# Designing a nanobody against the transcriptional regulator MraZ

The target is the bacterial transcriptional regulator MraZ: MASFKGTYVHQLDAKARLAFPSRLRAQIPEGGTLTVSAENCLTFYPAVLWSDMERELATLDPLNPDARDTKRQLFGSAEDVTFDKQGRIPIPFHLRDHAGLTKEVVVMGVGDVIELWDATAWQKRHVRIVADASDIMRRARGGVPHSP

The starting nanobody, numbered sequentially along its chain, is: EVQLVESGGGLVQAGDSLRLSCTASGRLSRIHNVAWFRQAPGKEREFVSVIAFFYGITDYADSVRGRFSISADSAKNTVYLQMNSLKPEDTAVYYCAVISFSLGPGGVPIGVKIHWGQGTQVTVSS

In silico complex, binder last:
Amino acid sequence: MASFKGTYVHQLDAKARLAFPSRLRAQIPEGGTLTVSAENCLTFYPAVLWSDMERELATLDPLNPDARDTKRQLFGSAEDVTFDKQGRIPIPFHLRDHAGLTKEVVVMGVGDVIELWDATAWQKRHVRIVADASDIMRRARGGVPHSP
Amino acid sequence: EVQLVESGGGLVQAGDSLRLSCTASGRLSRIHNVAWFRQAPGKEREFVSVIAFFYGITDYADSVRGRFSISADSAKNTVYLQMNSLKPEDTAVYYCAVISFSLGPGGVPIGVKIHWGQGTQVTVSS
């Protein structure tokens, strides 16, 4: 069972390939499935997890409009990907376009999946969280500094 | 772990300028945000400014916008806070901080850790 952790920044090369960190790749040597997320990011699923999701979605009522919409979103953009000798996957244009990937990509382990974010967009999101600072101090602690 | 050393504080008069520096002992990564906070006596620590260290994306508290400017020098592993048109209400201990997020699915923050410097005193007399 995959357990993905950590946040890394890698660059798309001229052929729109992205290296995965070796610690993440070691758990998924055969690759997996890359698709869109509800947010402006991409999600990489290991083959086992993708198969489980397919099985679960097949149990939904085929006449339910929400079930059909979920299937369209998840499978309609999905691409199977494998790693090359340098540990890179190709990111097809429609996926790069959805996530707004330009040059630097945040590769983030999130338990059982890996997420890909445009690094500039990711940083803008987090700078704004820090700047909404009444929340940041409450989230971290009761406003008292940690001793160094 | 990253250790932070602030410098540049002091006593100045209203209307003066002052520049604070924050140097990190270890290399900052491309995901780090570095911020300045301040704490006046008897008040809560408040946000002043933030920069995405390698990307130059910034934001400011409304009380300092237009007067303070944050910048980074990646070669020196240093963040600066240029404080212009200082007022007595800017008097505080200024803390440099590195912000780390614990993230859940979809990049949603589920926790925040702040690694603080020791602080530097800024006193603005009338």

All structures and changes in binding described here are computed predictions, not laboratory measurements.

## CDR2 and CDR3 along the target's helices

Predicted affinity after D59W, in CDR2, stands below that of the parent sequence, the best design so far. The binder's Asp59 rests against target Ala131, and tryptophan keeps that contact while reaching target Arg128. Nearby, the binder's Val50 takes over from Ile57 in touching target Val127, and its Pro105 loses target Val110. The large indole may gain its extra surface at the cost of disturbing the neighbouring fit. Asp59 is retained.

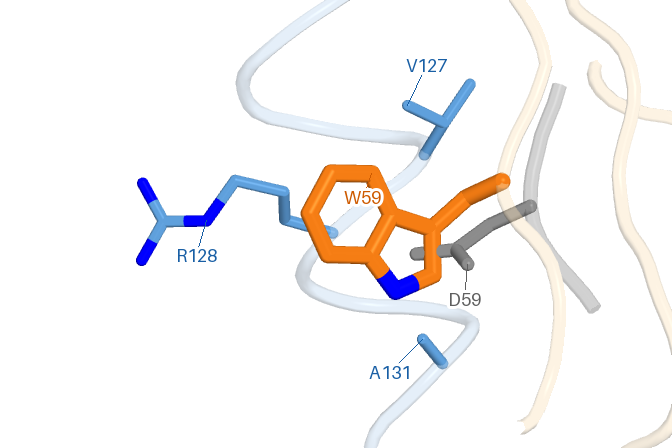
D59W is shown with the old side chain in gray, the new one in orange, and target residues Val127, Arg128 and Ala131 in blue. Only one of the repeated predictions is pictured each time, with dashes for its possible hydrogen bonds; the text counts only contacts that most of the models share.

The G104A form of the binder, changed in CDR3, is predicted to grip the target about as tightly as the parent sequence. The binder's Gly104 only grazes target Val110, and alanine grazes both Val110 and Glu115. The backbone of binder Gly107 also gains a hydrogen bond to target Arg125. The loop seems to have room for a methyl group but little to pack it against, and the change is not carried forward.

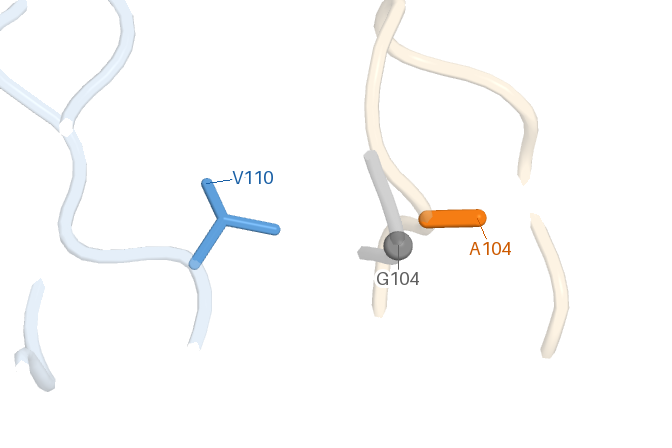
G104A is shown beside target Val110.

Set against the parent sequence, the P109H variant is indistinguishable in modelled binding. Pro109, in CDR3, lies against target Ile129. Histidine preserves this contact, adds packing on target His126 and Arg139, and forms a hydrogen bond to His126, while the binder's Gly107 again bonds to target Arg125 through its backbone. The contacts alone do not explain why this brings no gain, although losing the rigidity of proline could offset them. Pro109 stays.

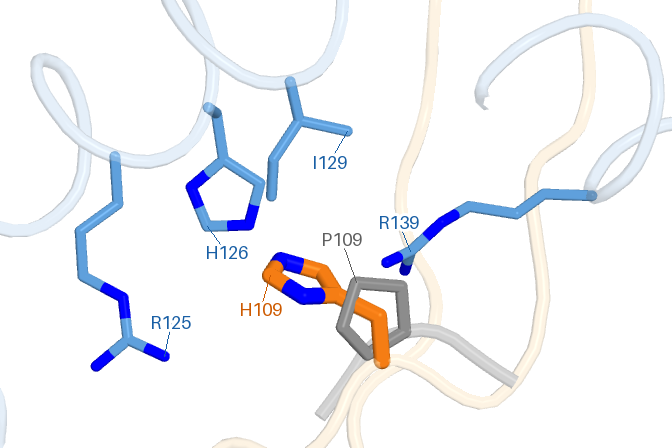
P109H is shown among target Arg125, His126, Ile129 and Arg139.

Computed affinity after I114T, also in CDR3, falls below that of the parent sequence. The binder's Ile114 packs against target Ala140, whereas the threonine variant cannot be placed on the target with confidence. Threonine keeps the branched shape but is shorter and carries a hydroxyl, which probably makes it a poorer partner for the methyl group of an alanine. The change is set aside.

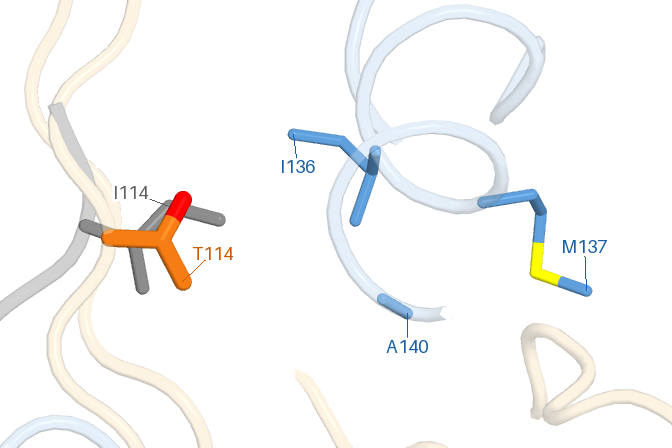
I114T is shown with target Ile136, Met137 and Ala140.

## CDR1 and CDR2 around target Glu104 and Gln123

The H32Y form, changed in CDR1, is expected to hold the target more tightly than the parent sequence. The binder's His32 only brushes target Gln123, and the tyrosine has no consistent contact with the target at all. The differences appear elsewhere: the adjacent binder residue Asn33 now packs on target Val130, while Pro105 loses target Val110. Any benefit is therefore likely to be indirect, perhaps because the larger ring settles CDR1 in a shape that presents Asn33 to the helix. H32Y is carried forward, and this design becomes the parent sequence.

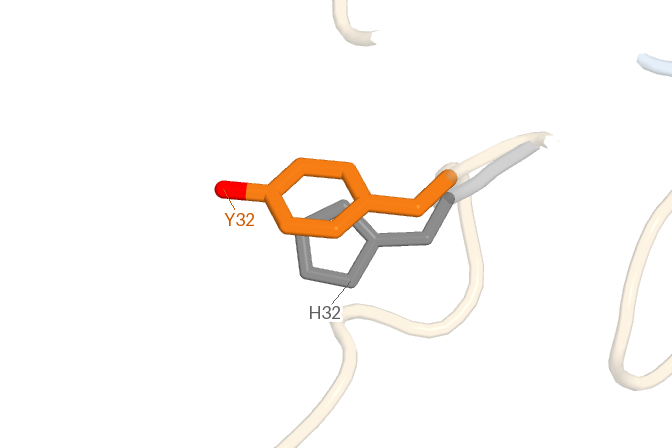
H32Y is shown with no target residue close enough to be drawn.

When the Y55G variant is compared with this parent, its predicted binding is far inferior. Tyr55, in CDR2, donates a hydrogen bond to target Glu104 and packs against Glu104, Ala119 and Gln123, so it spans a strand and a helix of the target. Glycine removes both the ring and its hydroxyl, and no reliable binding pose emerges. The result suggests that this side chain anchors the interface, and Tyr55 is kept.

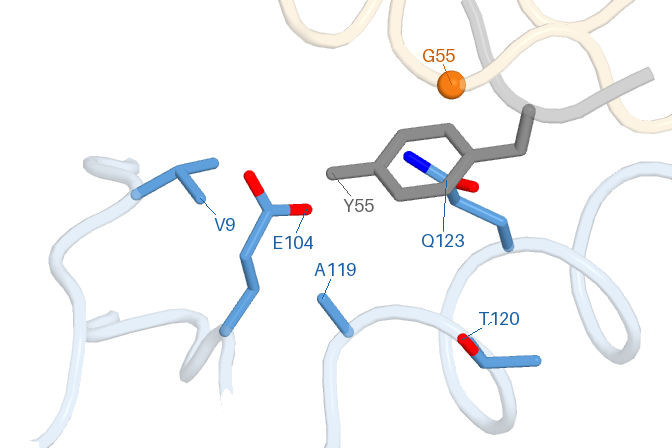
Y55G is shown with target Val9, Glu104, Ala119, Thr120 and Gln123.

Modelled affinity after Y55R stands far below that of the parent sequence. Arginine could in principle replace the tyrosine's hydrogen bond with a salt bridge to target Glu104, yet the model finds no convincing arrangement of the complex. A flexible, charged side chain may be unable to reproduce the packing of the ring on target Ala119 and Gln123. The binder's Arg30 also pairs with Glu104 in the starting design, so a further positive charge may have little to offer. The parent is unchanged.

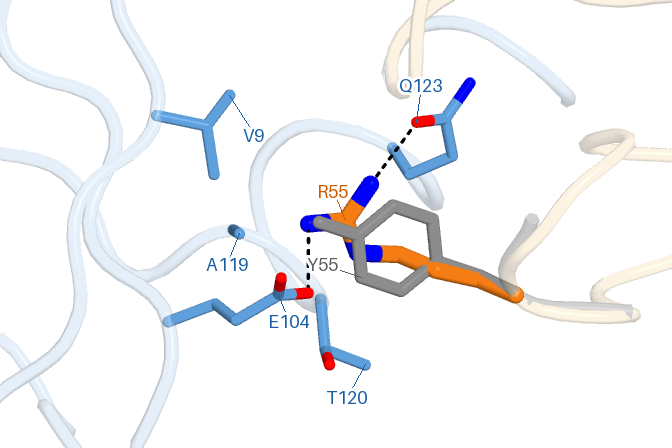
Y55R is shown beside target Glu104, Ala119 and Gln123, with Val9 and Thr120 also drawn.

The I31N form is predicted to grip the target less tightly than the parent sequence. Ile31, in CDR1, packs on Thr7 in a strand of the target, while asparagine loses that contact and only skims target Gln123 and His126. The binder's Ala52 also loses target Gln123, and its Leu103 loses target Met108. A branched, nonpolar side chain here appears to help seat the other loops as well as its own, which a polar amide of similar size does less well. Ile31 is retained.

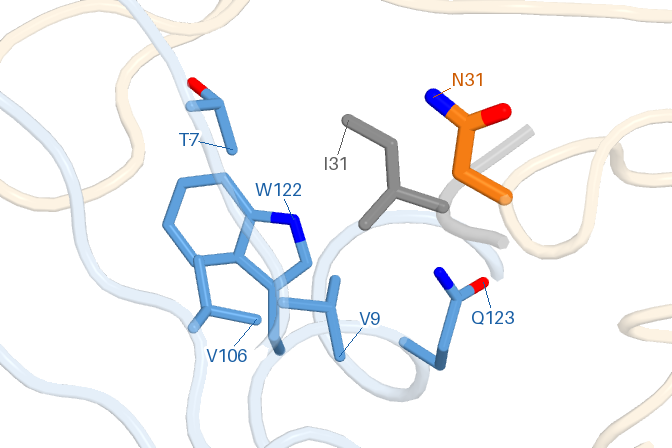
I31N is shown with target Thr7, Val9, Val106, Trp122 and Gln123.

## The CDR3 and CDR2 contact surfaces

The I114S variant proves inferior to the parent sequence in computed binding. Where the binder's isoleucine meets target Ala140, serine makes no lasting contact. Its neighbours suffer too, as binder Val112 loses target Ile136 and framework Trp116 loses target Met137, although binder Ile31 gains a contact with target Trp122. Taken with the threonine result, this suggests that Ile114 supports a hydrophobic patch that small hydroxyl-bearing residues cannot maintain. The change is discarded.

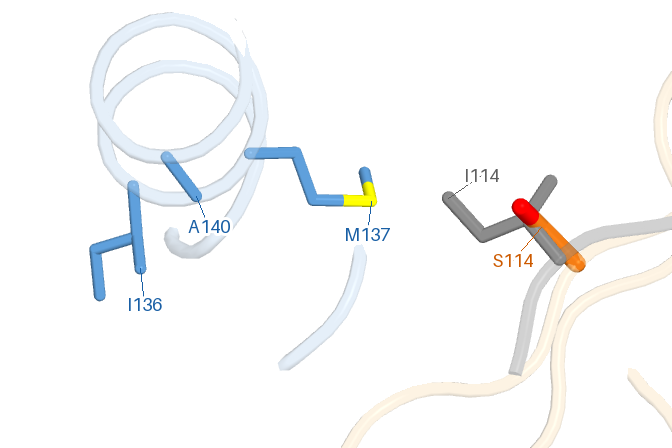
I114S is shown beside target Ile136, Met137 and Ala140.

Expected affinity after Y55K lies far below that of the parent sequence. The tyrosine's hydrogen bond to target Glu104 and its packing on the helix give way to a complex with no dependable pose. Lysine, like arginine, complements the charge of the glutamate but lacks an aromatic ring, which strengthens the inference that charge cannot stand in for shape at this site. Tyr55 remains.

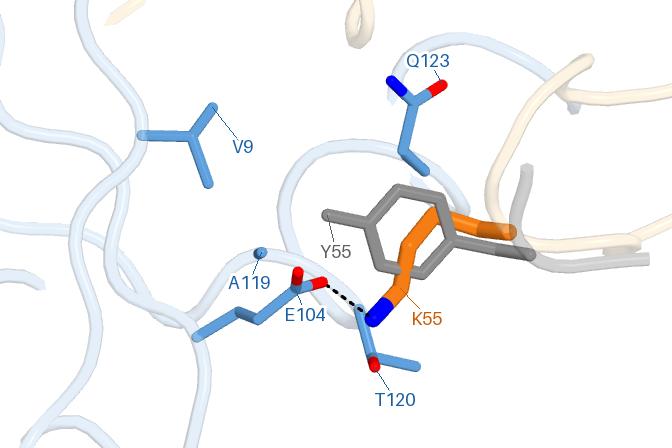
Y55K is shown among target Val9, Glu104, Ala119, Thr120 and Gln123.

The G107L form, changed in CDR3, holds the target less tightly than the parent sequence in the model. The binder's Gly107 lies lightly against target Met108, Glu115, Trp117, Arg125 and His126. Leucine makes only glancing contact with target Arg125 and Ile129, and gains no firm packing. Glycine probably lets the backbone approach this surface closely, whereas a bulky side chain displaces the loop. Gly107 is kept.

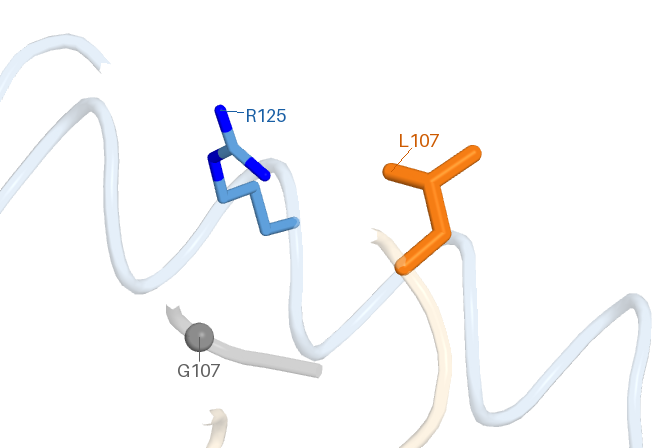
G107L is shown near target Arg125, with the old binder laid onto the new pose.

Measured against the parent sequence by prediction, the T58M variant binds far more weakly. Thr58, in CDR2, has only marginal contact with target Val127, yet the methionine variant yields no trustworthy pose. So small a contact does not account for the loss. One possibility is that threonine, which favors extended backbone conformations, helps hold the flanking binder residues Ile57 and Asp59 against the target. The change is not adopted.

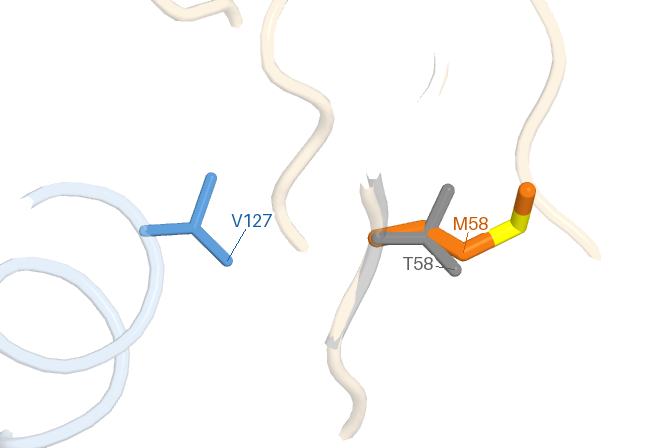
T58M is shown near target Val127, with the variant laid onto the earlier design's pose.

Predicted affinity after Y55H stands below that of the parent sequence. Histidine preserves the hydrogen bond to target Glu104 and the packing on Ala119 and Gln123, but no longer packs on Glu104 itself. Elsewhere, the backbone of binder Gly107 gains a hydrogen bond to target Glu115. The loss is milder than with glycine, arginine or lysine, consistent with a site that needs an aromatic ring able to donate a hydrogen bond. Tyrosine, being longer, seems to fill it better and is retained.

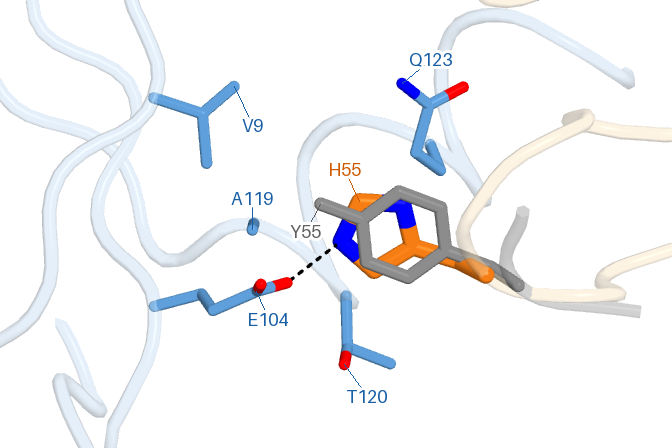
Y55H is shown with target Glu104, Ala119 and Gln123, alongside Val9 and Thr120.

## The three loops along the target helix around Gln123

The I31P form is computed to grip the target far less tightly than the parent sequence. Ile31 offers a contact with target Thr7, but with proline the binder has no well-defined position on the target. Like asparagine, proline gives up the isoleucine side chain. It also restricts the backbone, which at this position bonds to target Gln123 in the starting design, and that added constraint may explain the larger penalty. Ile31 stays.

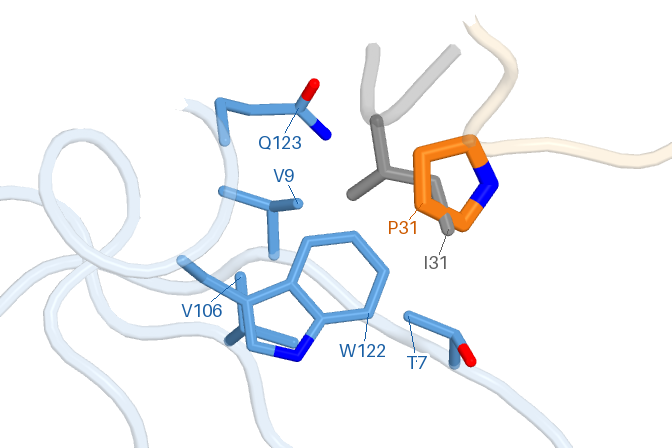
I31P is shown among target Thr7, Val9, Val106, Trp122 and Gln123.

The N33V variant is far inferior to the parent sequence in modelled binding. Asn33, in CDR1, is the residue that comes to rest on target Val130 after H32Y. Valine might seem a natural partner for another valine, but the resulting complex cannot be modelled with confidence. Its branching close to the backbone may crowd the site, or the asparagine amide may help shape the binder's loops. The contacts cannot distinguish these explanations, and Asn33 is kept.

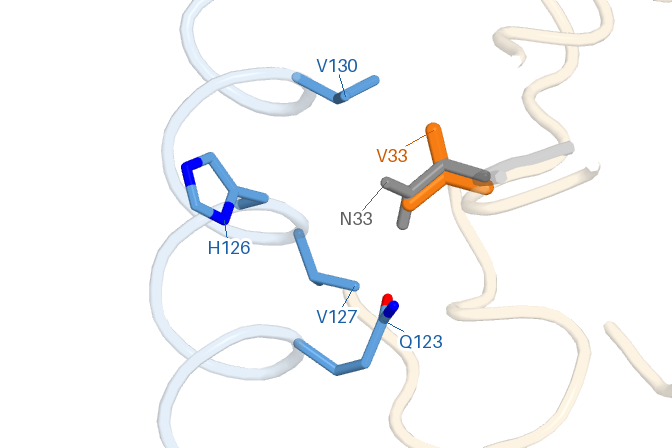
N33V is shown with target Gln123, His126, Val127 and Val130, the variant being laid onto the earlier design's pose.

Computed affinity after Y55D stands far below that of the parent sequence. Aspartate removes the ring that packs on target Ala119 and Gln123, and replaces the hydrogen-bond donor facing target Glu104 with a like charge. No credible pose results. Repulsion may contribute, but neutral and positive replacements without a ring also fare very poorly, so the missing ring is the likelier common cause. The parent is unchanged.

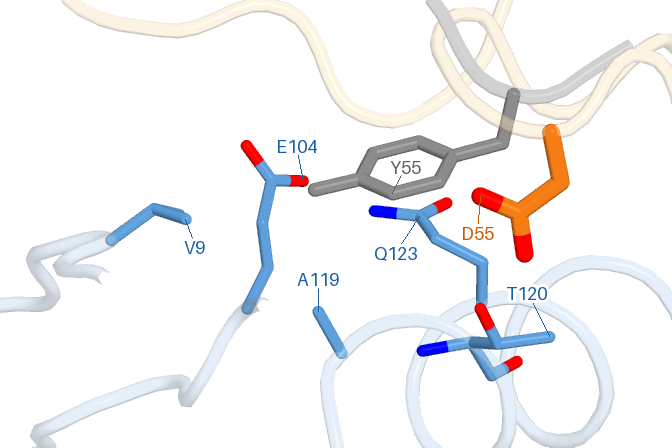
Y55D is shown with target Val9, Glu104, Ala119, Thr120 and Gln123, the variant being laid onto the earlier design's pose.

The L103H form, changed in CDR3, is predicted to grip the target more tightly than the parent sequence. The binder's Leu103 packs on target Met108, Trp122 and His126. Histidine keeps all of this packing and adds a hydrogen bond to His126. Its flat imidazole ring seems well suited to a site lined by sulfur and aromatic groups, where it can satisfy a polar partner without surrendering the existing fit. L103H is carried forward.

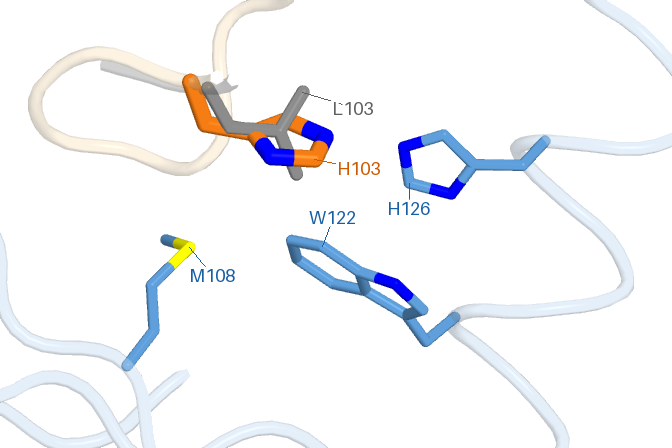
L103H is shown among target Met108, Trp122 and His126.

## The interface as a whole

The best design is H32Y/L103H. Its predicted binding is far better than that of the starting nanobody, although the modelled interface is only moderately confident.

Its sequence is: EVQLVESGGGLVQAGDSLRLSCTASGRLSRIYNVAWFRQAPGKEREFVSVIAFFYGITDYADSVRGRFSISADSAKNTVYLQMNSLKPEDTAVYYCAVISFSHGPGGVPIGVKIHWGQGTQVTVSS

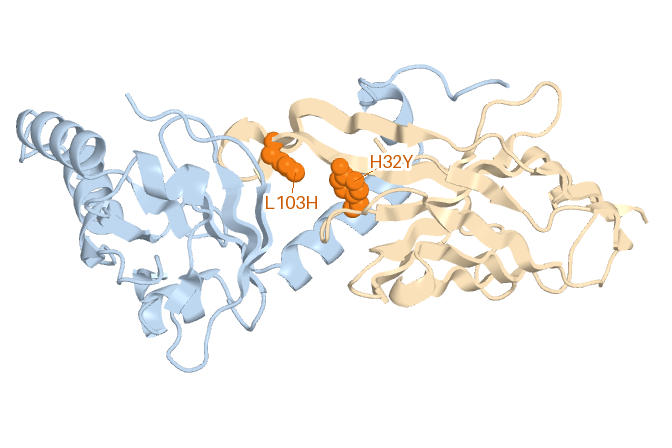
The whole final complex is shown with the target in pale blue, the binder in pale orange, and the side chains that differ from the start as orange spheres.

The predictions favor a binder that covers the target's helical surface from Ala119 to Ala140 and reaches the adjoining strands. The clearest preference is at binder position 55, for an aromatic hydrogen-bond donor facing target Glu104, with tyrosine the best of those tried. Position 103 favors a histidine that both packs and hydrogen bonds beside target His126. Positions 31 and 114 favor nonpolar isoleucine against target Thr7 and Ala140, while Tyr32, Asn33 and Thr58 seem to matter at least partly through loop shape. Other modelled contacts remain untested by substitution, including the salt bridge from binder Arg30 to target Glu104 and the packing of binder Phe47 and Phe101 around target Val130.

The predictions argue against glycine or charged residues at binder position 55, asparagine or proline at 31, small polar residues at 114, valine at 33, and added bulk at 58, 59 or 107. Alanine at 104 and histidine at 109 are tolerated without benefit. Extra contacts alone do not ensure a predicted gain, and the changes most favored largely preserve the existing packing while adding to it.